# Editing a minibinder against chloramphenicol 3-O-phosphotransferase

The starting design is a 79-residue minibinder that lays its first helix across chloramphenicol 3-O-phosphotransferase from Corynebacterium, with support from its second and fourth helices.

Target sequence: MIVVINGPSSCGKTSAAAALTNIAPGAWLRFSIDDFINALPPKLVGSPAGLMISETGTVSTGATFHMLFDAWLSALGHLARTSVHIVYDDVFLDPITSKRTLSQAFSGNDIVWVALECSPDELARREASRGDRPAGMATSQLSCVDHRYTADIRLTTDRLTPEQIARKILGYINYPE

Starting design: SRLLSKEDINKGFVIIHFPLRGDLIGKNYEEFVKLFRKVMKSKEPISEEKFLEILKKKYSKFGEEAEKAMKRIREVLNQ

Predicted starting complex, target first:
Amino acid sequence: MIVVINGPSSCGKTSAAAALTNIAPGAWLRFSIDDFINALPPKLVGSPAGLMISETGTVSTGATFHMLFDAWLSALGHLARTSVHIVYDDVFLDPITSKRTLSQAFSGNDIVWVALECSPDELARREASRGDRPAGMATSQLSCVDHRYTADIRLTTDRLTPEQIARKILGYINYPE
Amino acid sequence: SRLLSKEDINKGFVIIHFPLRGDLIGKNYEEFVKLFRKVMKSKEPISEEKFLEILKKKYSKFGEEAEKAMKRIREVLNQ
Repeated sequence: MIVVINGPSSCGKTSAAAALTNIAPGAWLRFSIDDFINALPPKLVGSPAGLMISETGTVSTGATFHMLFDAWLSALGHLARTSVHIVYDDVFLDPITSKRTLSQAFSGNDIVWVALECSPDELARREASRGDRPAGMATSQLSCVDHRYTADIRLTTDRLTPEQIARKILGYINYPE
Repeated sequence: SRLLSKEDINKGFVIIHFPLRGDLIGKNYEEFVKLFRKVMKSKEPISEEKFLEILKKKYSKFGEEAEKAMKRIREVLNQ
């Protein structure tokens, strides 16, 4: 089984993933896209074949990056077809493409798609209370979990602890309805 | 310690961007692109220390993920 948690870094996805592995029955491993990025050799970071920022300032991924990422995701998919379960956390800047890619790589698994988000009201309160504002921070959170990301579970994290998020995910796994 | 190449600068920007990619959209993304282009277009060489200072001033507000990323930039640039 694979639980995929998509959401902005400010929504506590990594802490929720860790909490899920602590409370869920069975053997769980936690992975993130950052584990893959951190495993890239330095020659593929900042290069056209790997992962770089283009001249226009956009993220660019080359042929070697795609080959390695596809292989890594396929290995996670194979691992999850054993007696091991996986929680995988990421940020889907293009949710349709990301979900398609992961669905293909994780083929043969039960996949639970999770969206974590903050409400617009909570985002507005956090911006108002800080005094100096990272205004794009609050606004930017809404795009990775918008309507284009069809999820099995959507959780507004405004008032939820990582443990509460993990229990809601586990509740769905046991009773998907 | 030493002057950075354009490749070194690109490595730094991608390492800071990736863990923050969910927060670097909209206005924050526009500011990221502006900073990236400003540093990459500069004719003056930039030291690692100056580059990391620029990134820290801009991104330390994103908390622990930004601090981890800056530590990793230092590690990658000093291989």

Binder Asn10, Val14, Phe32 and Phe36 gather around a target strand at Ile53. Binder Phe18 meets a nonpolar patch, while Arg21 pairs with target Asp34 and Asp90. Every structure and binding effect described here is computed, not measured.

Each variant is built on the baseline, the best design so far, and compared with it. Edited residues always belong to the binder, and the residues they touch belong to the target.

## Gly22 to Glu

Gly22, in the first helix, grazes target Val91 and Gln141. What happens with glutamate here?

Prediction: Binding is expected to weaken sharply. No reliable pose emerges, so the cause is uncertain; a larger, charged side chain may not fit these particular surroundings.

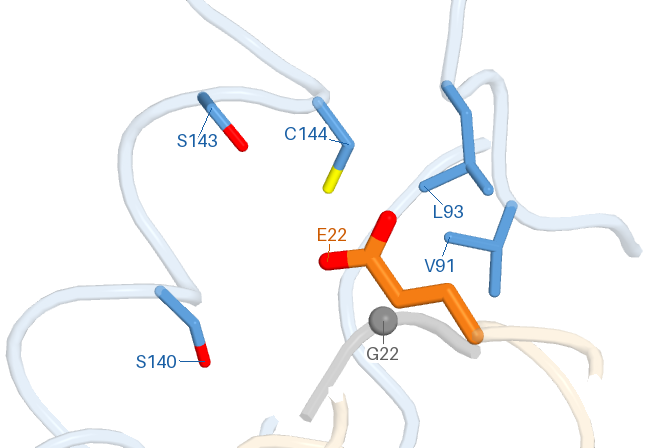
Gly22 to Glu is overlaid on the earlier pose near target Val91, Leu93 and Ser140, with the old residue gray, the new one orange and target residues blue. Dashes in these pictures mark polar contacts in a single prediction; the text goes by what most predictions agree on, which may be fewer bonds.

## Asn10 to Asp

Asn10, in the first helix, rests on target Gly46, Met52 and Ile53 and hydrogen-bonds to the Ile53 backbone. How does its acidic counterpart fare?

Prediction: The variant is far inferior by the score. Asp10 keeps only the Ile53 contacts, and binder Arg21 loses its salt bridge to target Asp34. A charge probably sits poorly against this strand.

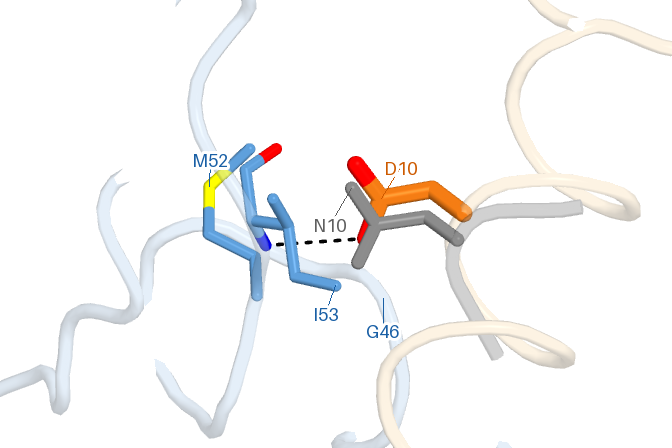
Asn10 to Asp is shown with target Gly46, Met52 and Ile53.

## Phe18 to Met

Phe18, midway along the first helix, lies against target Ile33, Ile37 and Leu51. What does methionine do?

Prediction: Predicted binding is essentially unchanged, and the baseline stays. Met18 trades Ile33 for Val59, suggesting that a long, flexible nonpolar side chain can also cover this patch.

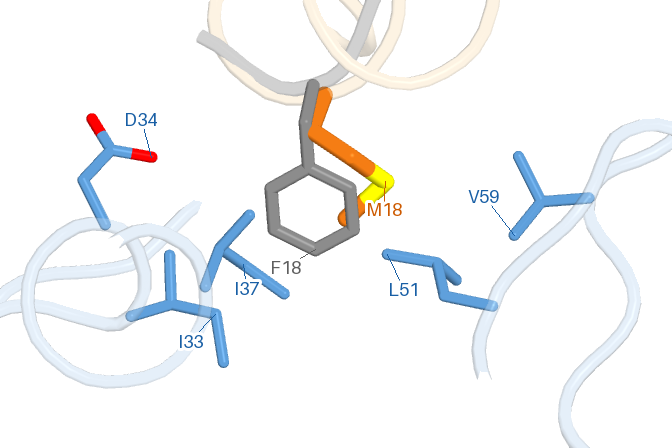
Phe18 to Met is shown with target Ile33, Ile37, Leu51 and Val59.

## Glu7 to Asp, Phe18 to Leu, Lys61 to Gln

Glu7 brushes target Gly46, Phe18 covers the nonpolar patch, and Lys61, in a loop, has no lasting contact. How does this combination compare?

Prediction: Predicted binding is greatly reduced. Leu18 holds only Leu51, and neither Asp7 nor Gln61 engages the target. Leucine's shorter reach may matter, but it is not tested alone.

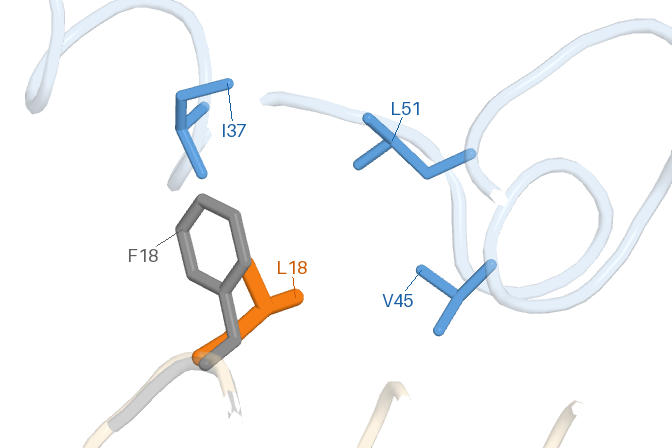
Phe18 to Leu is shown near target Ile37, Val45 and Leu51, with the old binder overlaid on the new pose.

## Gly12 to Asp, His17 to Tyr, Tyr29 to Phe

Gly12 has no stable contact, His17 leans on target Val59, and Tyr29 hydrogen-bonds to the target's Gly57 backbone. What follows when all three change?

Prediction: The variant is far inferior by the score. It has no dependable pose, leaving no contacts to show which edit is responsible.

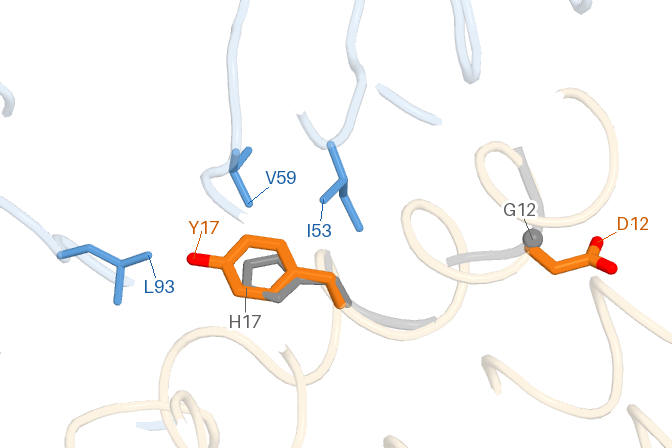
His17 to Tyr and Gly12 to Asp are shown with target Ile53, Val59 and Leu93.

## Lys11 to Tyr, Pro19 to Asn, Phe36 to His

Lys11 touches target Val45, Pro19 skims Ser9, and Phe36, in the second helix, covers Ile53, Ser54 and Gly57. What is the joint effect?

Prediction: These edits are predicted to weaken binding severely, and the pose is unresolved. Polar histidine could cover the strand less well than phenylalanine, though any of the edits might contribute.

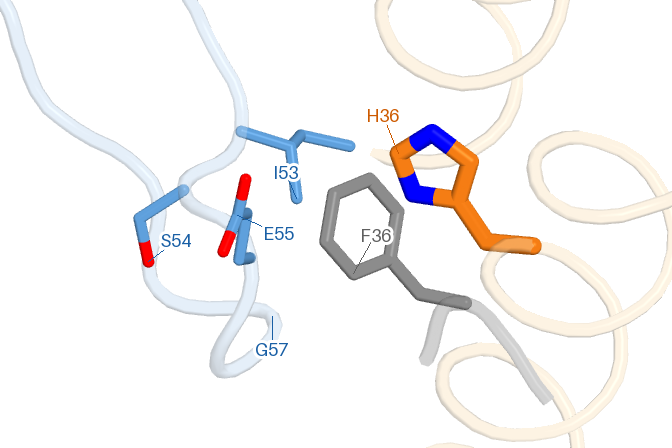
Phe36 to His is shown with target Ile53, Ser54, Glu55 and Gly57.

## Lys11 to Glu, Arg21 to Met, Arg37 to Asp

Lys11 rests on target Val45, and Arg37 lightly touches Glu55 and Thr56. Arg21 pairs with Asp34 and Asp90 while lying against Val91 and Leu93. How does replacing these positive charges play out?

Prediction: Predicted binding is drastically reduced, with no trustworthy pose. A more negative binder plausibly suits this acidic site poorly, but the edits cannot be separated here.

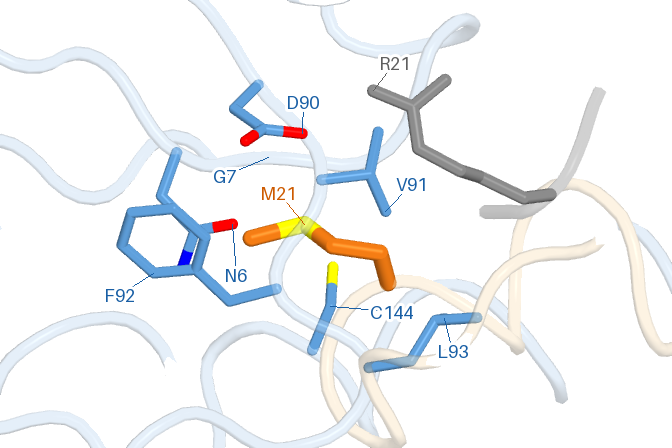
Arg21 to Met is overlaid on the earlier pose near target Asp90, Val91 and Leu93.

## Ile25 to Leu

Ile25, in the loop after the first helix, contacts target Ser140. Does its isomer behave differently?

Prediction: The score is about level, so the baseline stays. Leu25 keeps Ser140 and adds Gln141, and either shape apparently serves.

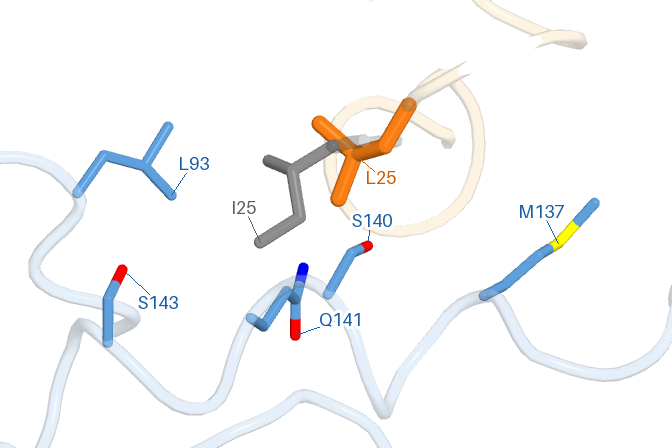
Ile25 to Leu is shown with target Met137, Ser140 and Gln141.

## Tyr29 to Lys

Tyr29, in the second helix, hydrogen-bonds to the backbone of target Gly57. What does lysine bring?

Prediction: The variant is superior by the score and becomes the baseline. Lys29 gives up the bond and only grazes Thr58, so the contacts do not explain the gain. Added positive charge near an acidic surface is one possibility.

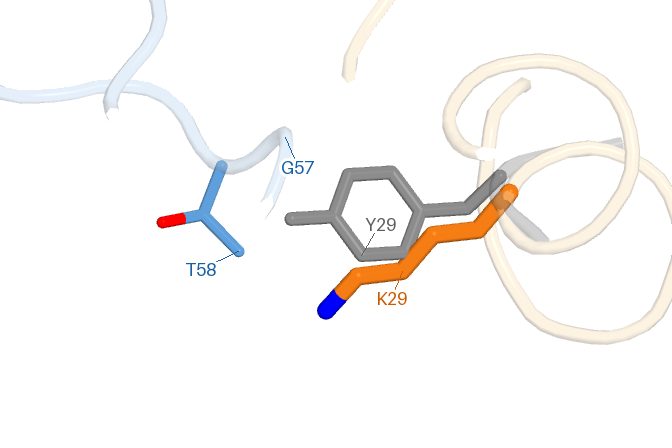
Tyr29 to Lys is shown with target Gly57 and Thr58.

## His17 to Ala, Pro19 to Tyr, Gly22 to Glu

In the new baseline, His17 contacts target Ile53 and Val59, Pro19 has no persistent partner, and Gly22 skims Val91, Leu93 and Ser140. How do these first-helix edits fare together?

Prediction: They are predicted to strengthen binding greatly, and all three join Lys29 in the baseline. Ala17 hardly touches the target, Tyr19 hydrogen-bonds to Asn38, and Glu22 bonds to the side chain and backbone of Ser9 while resting on Val91. Binder Lys11 gains bonds to the backbone of target Pro42 and Val45.

Replacing proline and glycine may steady the helix, and the smaller alanine may let it settle differently. Glu22 alone scored far lower in the starting design, so its value seems to depend on context, and no single edit can take the credit.

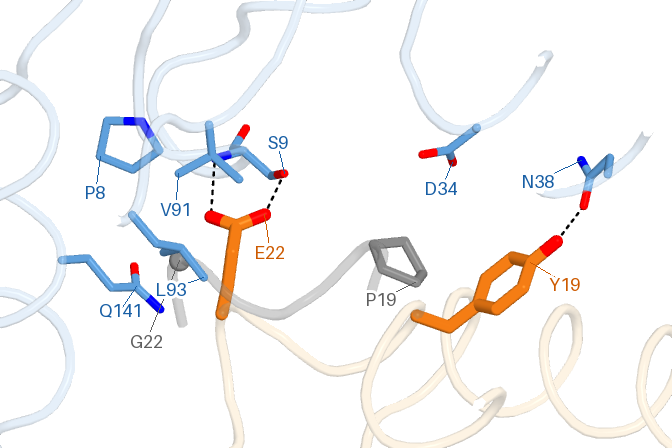
Gly22 to Glu and Pro19 to Tyr are shown with target Ser9, Asn38 and Val91.

## Val14 to Leu

Val14, in the first helix, sits on target Leu51, Met52 and Ile53. What does an extra carbon do?

Prediction: Predicted binding is much reduced. Leu14 additionally reaches Val45 and Val59, but binder Asn10 loses target Gly46 and Met52, and binder Lys11 loses its bond to Val45. The extra bulk probably displaces its neighbors.

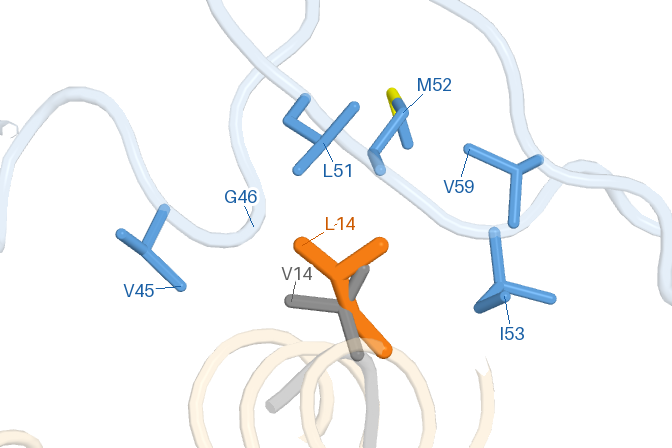
Val14 to Leu is shown with target Val45, Leu51, Met52, Ile53 and Val59.

## Ile25 to Met, Phe32 to Val, Arg72 to Leu

Ile25 touches target Ser140, and Phe32 touches Ile53. Arg72, in the fourth helix, hydrogen-bonds to the backbone of Ile37, Asn38 and Leu40. Where does this variant rank?

Prediction: It is inferior by the score. Met25 keeps Ser140, but Val32 loses contact and Leu72 only brushes Ile37 and Asn38. Both the lost packing and the lost bonds may contribute.

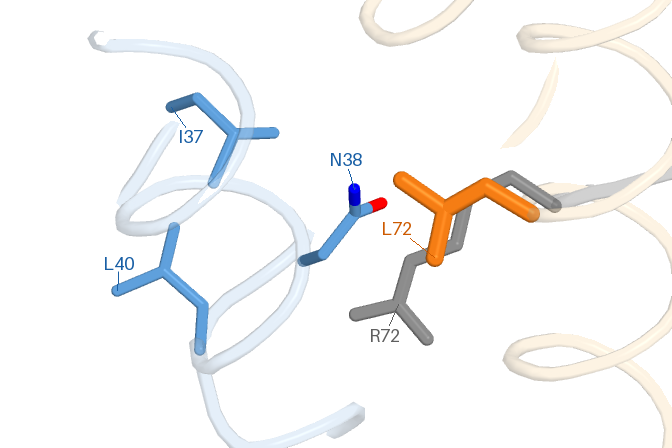
Arg72 to Leu is shown with target Ile37, Asn38 and Leu40.

## Glu22 to Val, Asp23 to Ala, Arg72 to Ile

Glu22 bonds to target Ser9, Asp23 pairs with Arg133 and touches Met137, and Arg72 bonds to the backbone around Asn38. What happens with nonpolar replacements?

Prediction: Predicted binding falls steeply. Val22 shifts to Met137 and Gln141, while Ala23 and Ile72 make no lasting contact. Losing these polar links together is the likely cause.

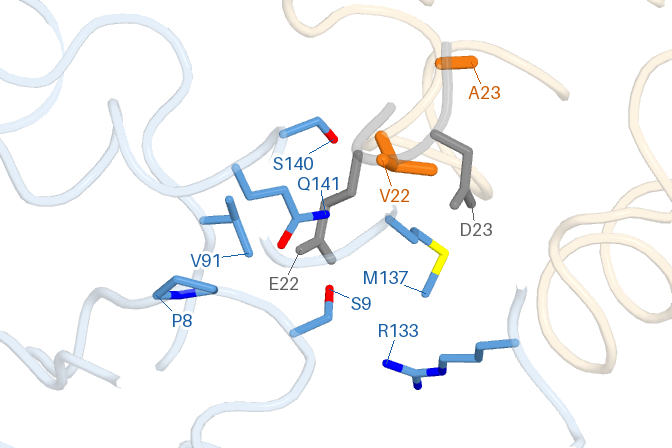
Glu22 to Val and Asp23 to Ala are shown with target Ser9, Arg133, Met137 and Gln141.

## Phe18 to Lys, Arg72 to Met, Val76 to Leu

Phe18 now lies on target Ile33, Asp34 and Ile37. Arg72 holds the backbone around Asn38, and nearby Val76 touches Pro42 and Val45. How does this set compare?

Prediction: The variant is far inferior by the score. Lys18 touches Ile37 and Asn38, Met72 disengages, and Leu76 keeps only Val45. The cost may be shared between thinner packing and lost hydrogen bonds.

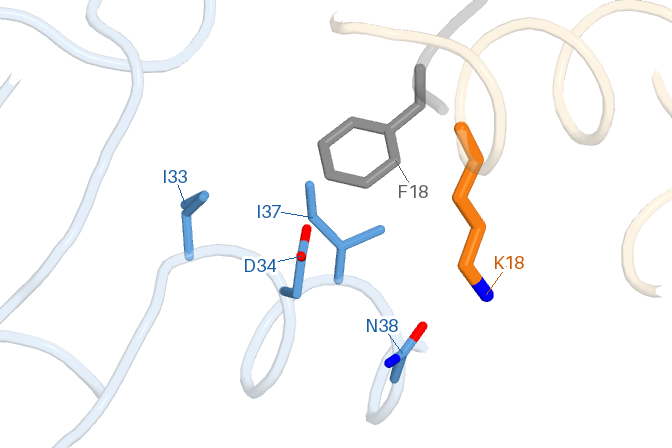
Phe18 to Lys is shown with target Ile33, Asp34, Ile37 and Asn38.

## Glu7 to Lys, Phe18 to Ser, Arg37 to Tyr

Glu7 skims the target around Gly46, Phe18 covers Ile33, Asp34 and Ile37, and Arg37 grazes Glu55 and Thr56. What is the net result?

Prediction: These edits are predicted to weaken binding greatly. Tyr37 gains backbone bonds to Glu55 and Thr56, but Lys7 and Ser18 make only faint contact. Uncovering the nonpolar patch may outweigh the new bonds.

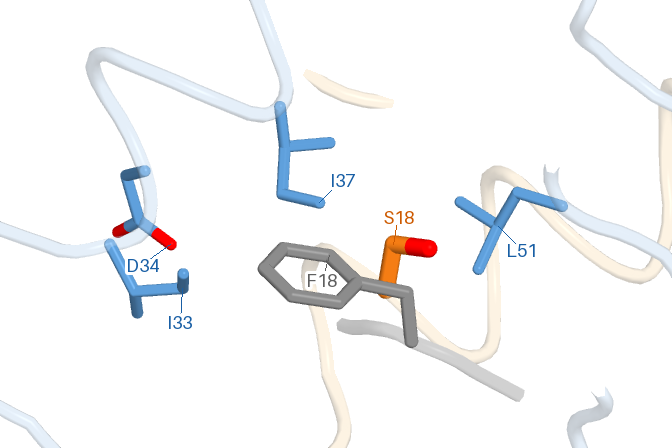
Phe18 to Ser is shown with target Ile33, Asp34, Ile37 and Leu51.

## Phe18 to Lys

Phe18 rests against target Ile33, Asp34 and Ile37. What does lysine do on its own?

Prediction: Predicted binding is sharply reduced. Lys18 touches Ile37 and Leu51 and forms no salt bridge with Asp34. Since similarly flexible methionine was tolerated in an earlier baseline, placing a charge against the nonpolar patch is the likely problem.

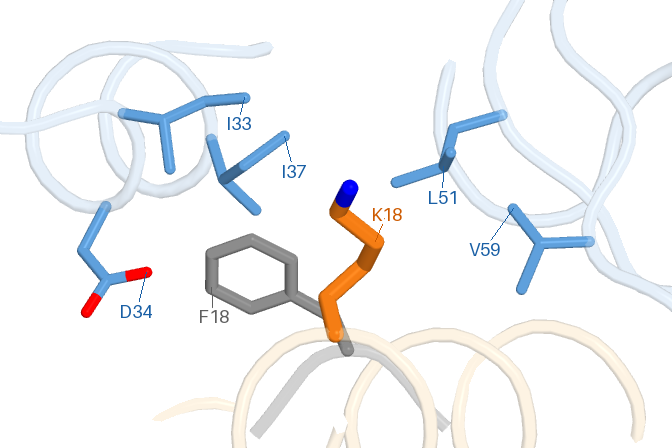
Phe18 to Lys is shown with target Ile33, Asp34, Ile37 and Leu51.

## Arg21 to Met

Arg21 forms salt bridges with target Asp34 and Asp90 and touches Leu93. How does methionine fare as a lone edit?

Prediction: The variant is far inferior by the score and has no reliable pose. Methionine cannot pair with the aspartates, which suggests that these salt bridges anchor the binder.

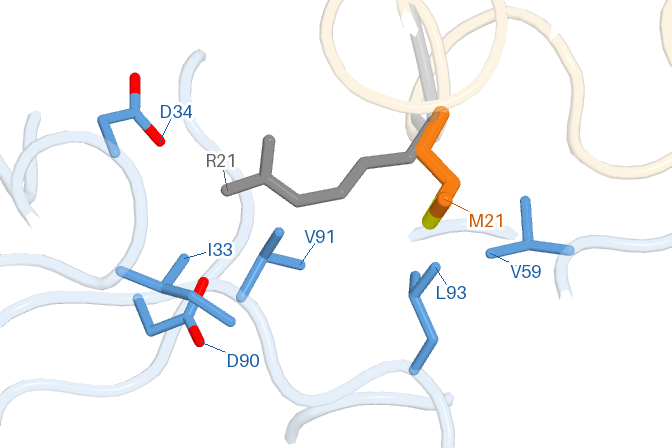
Arg21 to Met is overlaid on the earlier pose near target Asp34, Asp90 and Leu93.

## Phe62 to His

Phe62, in a loop, only brushes target Pro134. Does histidine make a difference?

Prediction: Predicted binding is greatly reduced. His62 grazes Arg130, Asp132 and Gln141, while distant binder Lys11 loses its bonds to the target backbone. Local contacts do not explain this; phenylalanine may support the binder's own fold.

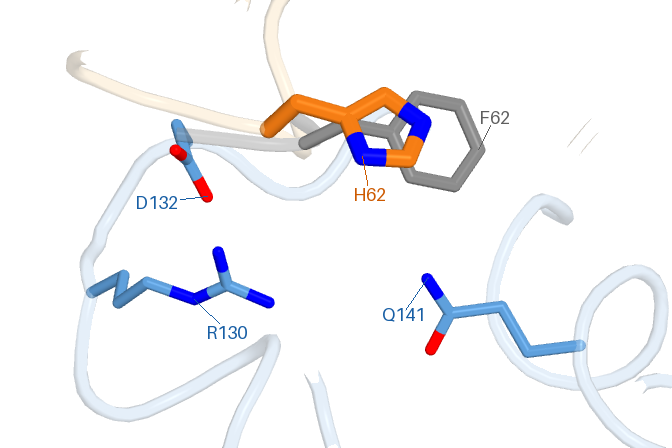
Phe62 to His is shown near target Arg130, Asp132 and Gln141, with the old binder overlaid on the new pose.

## What this target wants from a binder

The best design carries His17 to Ala, Pro19 to Tyr, Gly22 to Glu and Tyr29 to Lys. It is far superior to the start by the score, and its interface is modelled with confidence.

Final design: SRLLSKEDINKGFVIIAFYLREDLIGKNKEEFVKLFRKVMKSKEPISEEKFLEILKKKYSKFGEEAEKAMKRIREVLNQ

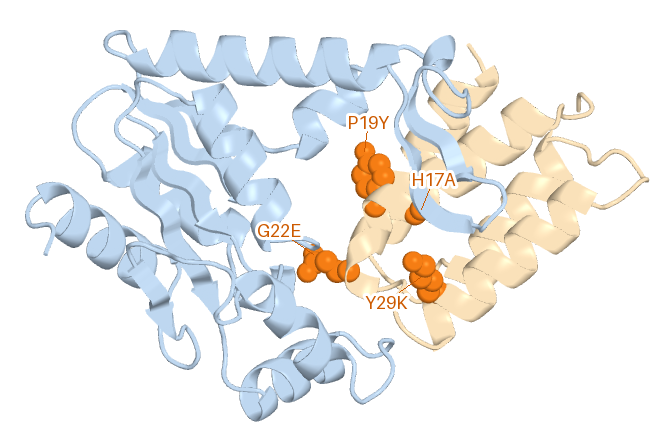
The whole final complex shows the target in pale blue, the binder in pale orange and the changed side chains as orange spheres.

The predictions favor an interface carried by the first helix. Single edits support arginine at binder position 21, facing target Asp34 and Asp90, and a long nonpolar side chain, phenylalanine or methionine, at 18. Along the target strand at Ile53, they favor neutral Asn10 and compact Val14.

Binder Ala17, Tyr19 and Glu22 are favored as a group, with the last two bonding to target Asn38 and Ser9. Lys29 is favored over tyrosine, and position 25 accepts isoleucine or leucine. Binder Lys11, Asp23, Phe32, Phe36 and Arg72 also appear worth keeping, though they change only alongside other edits.

The predictions argue against aspartate at binder position 10, extra bulk at 14, a charged or small side chain at 18, loss of the charge at 21, and histidine at 62. Added contacts count for little when they come at the expense of existing ones.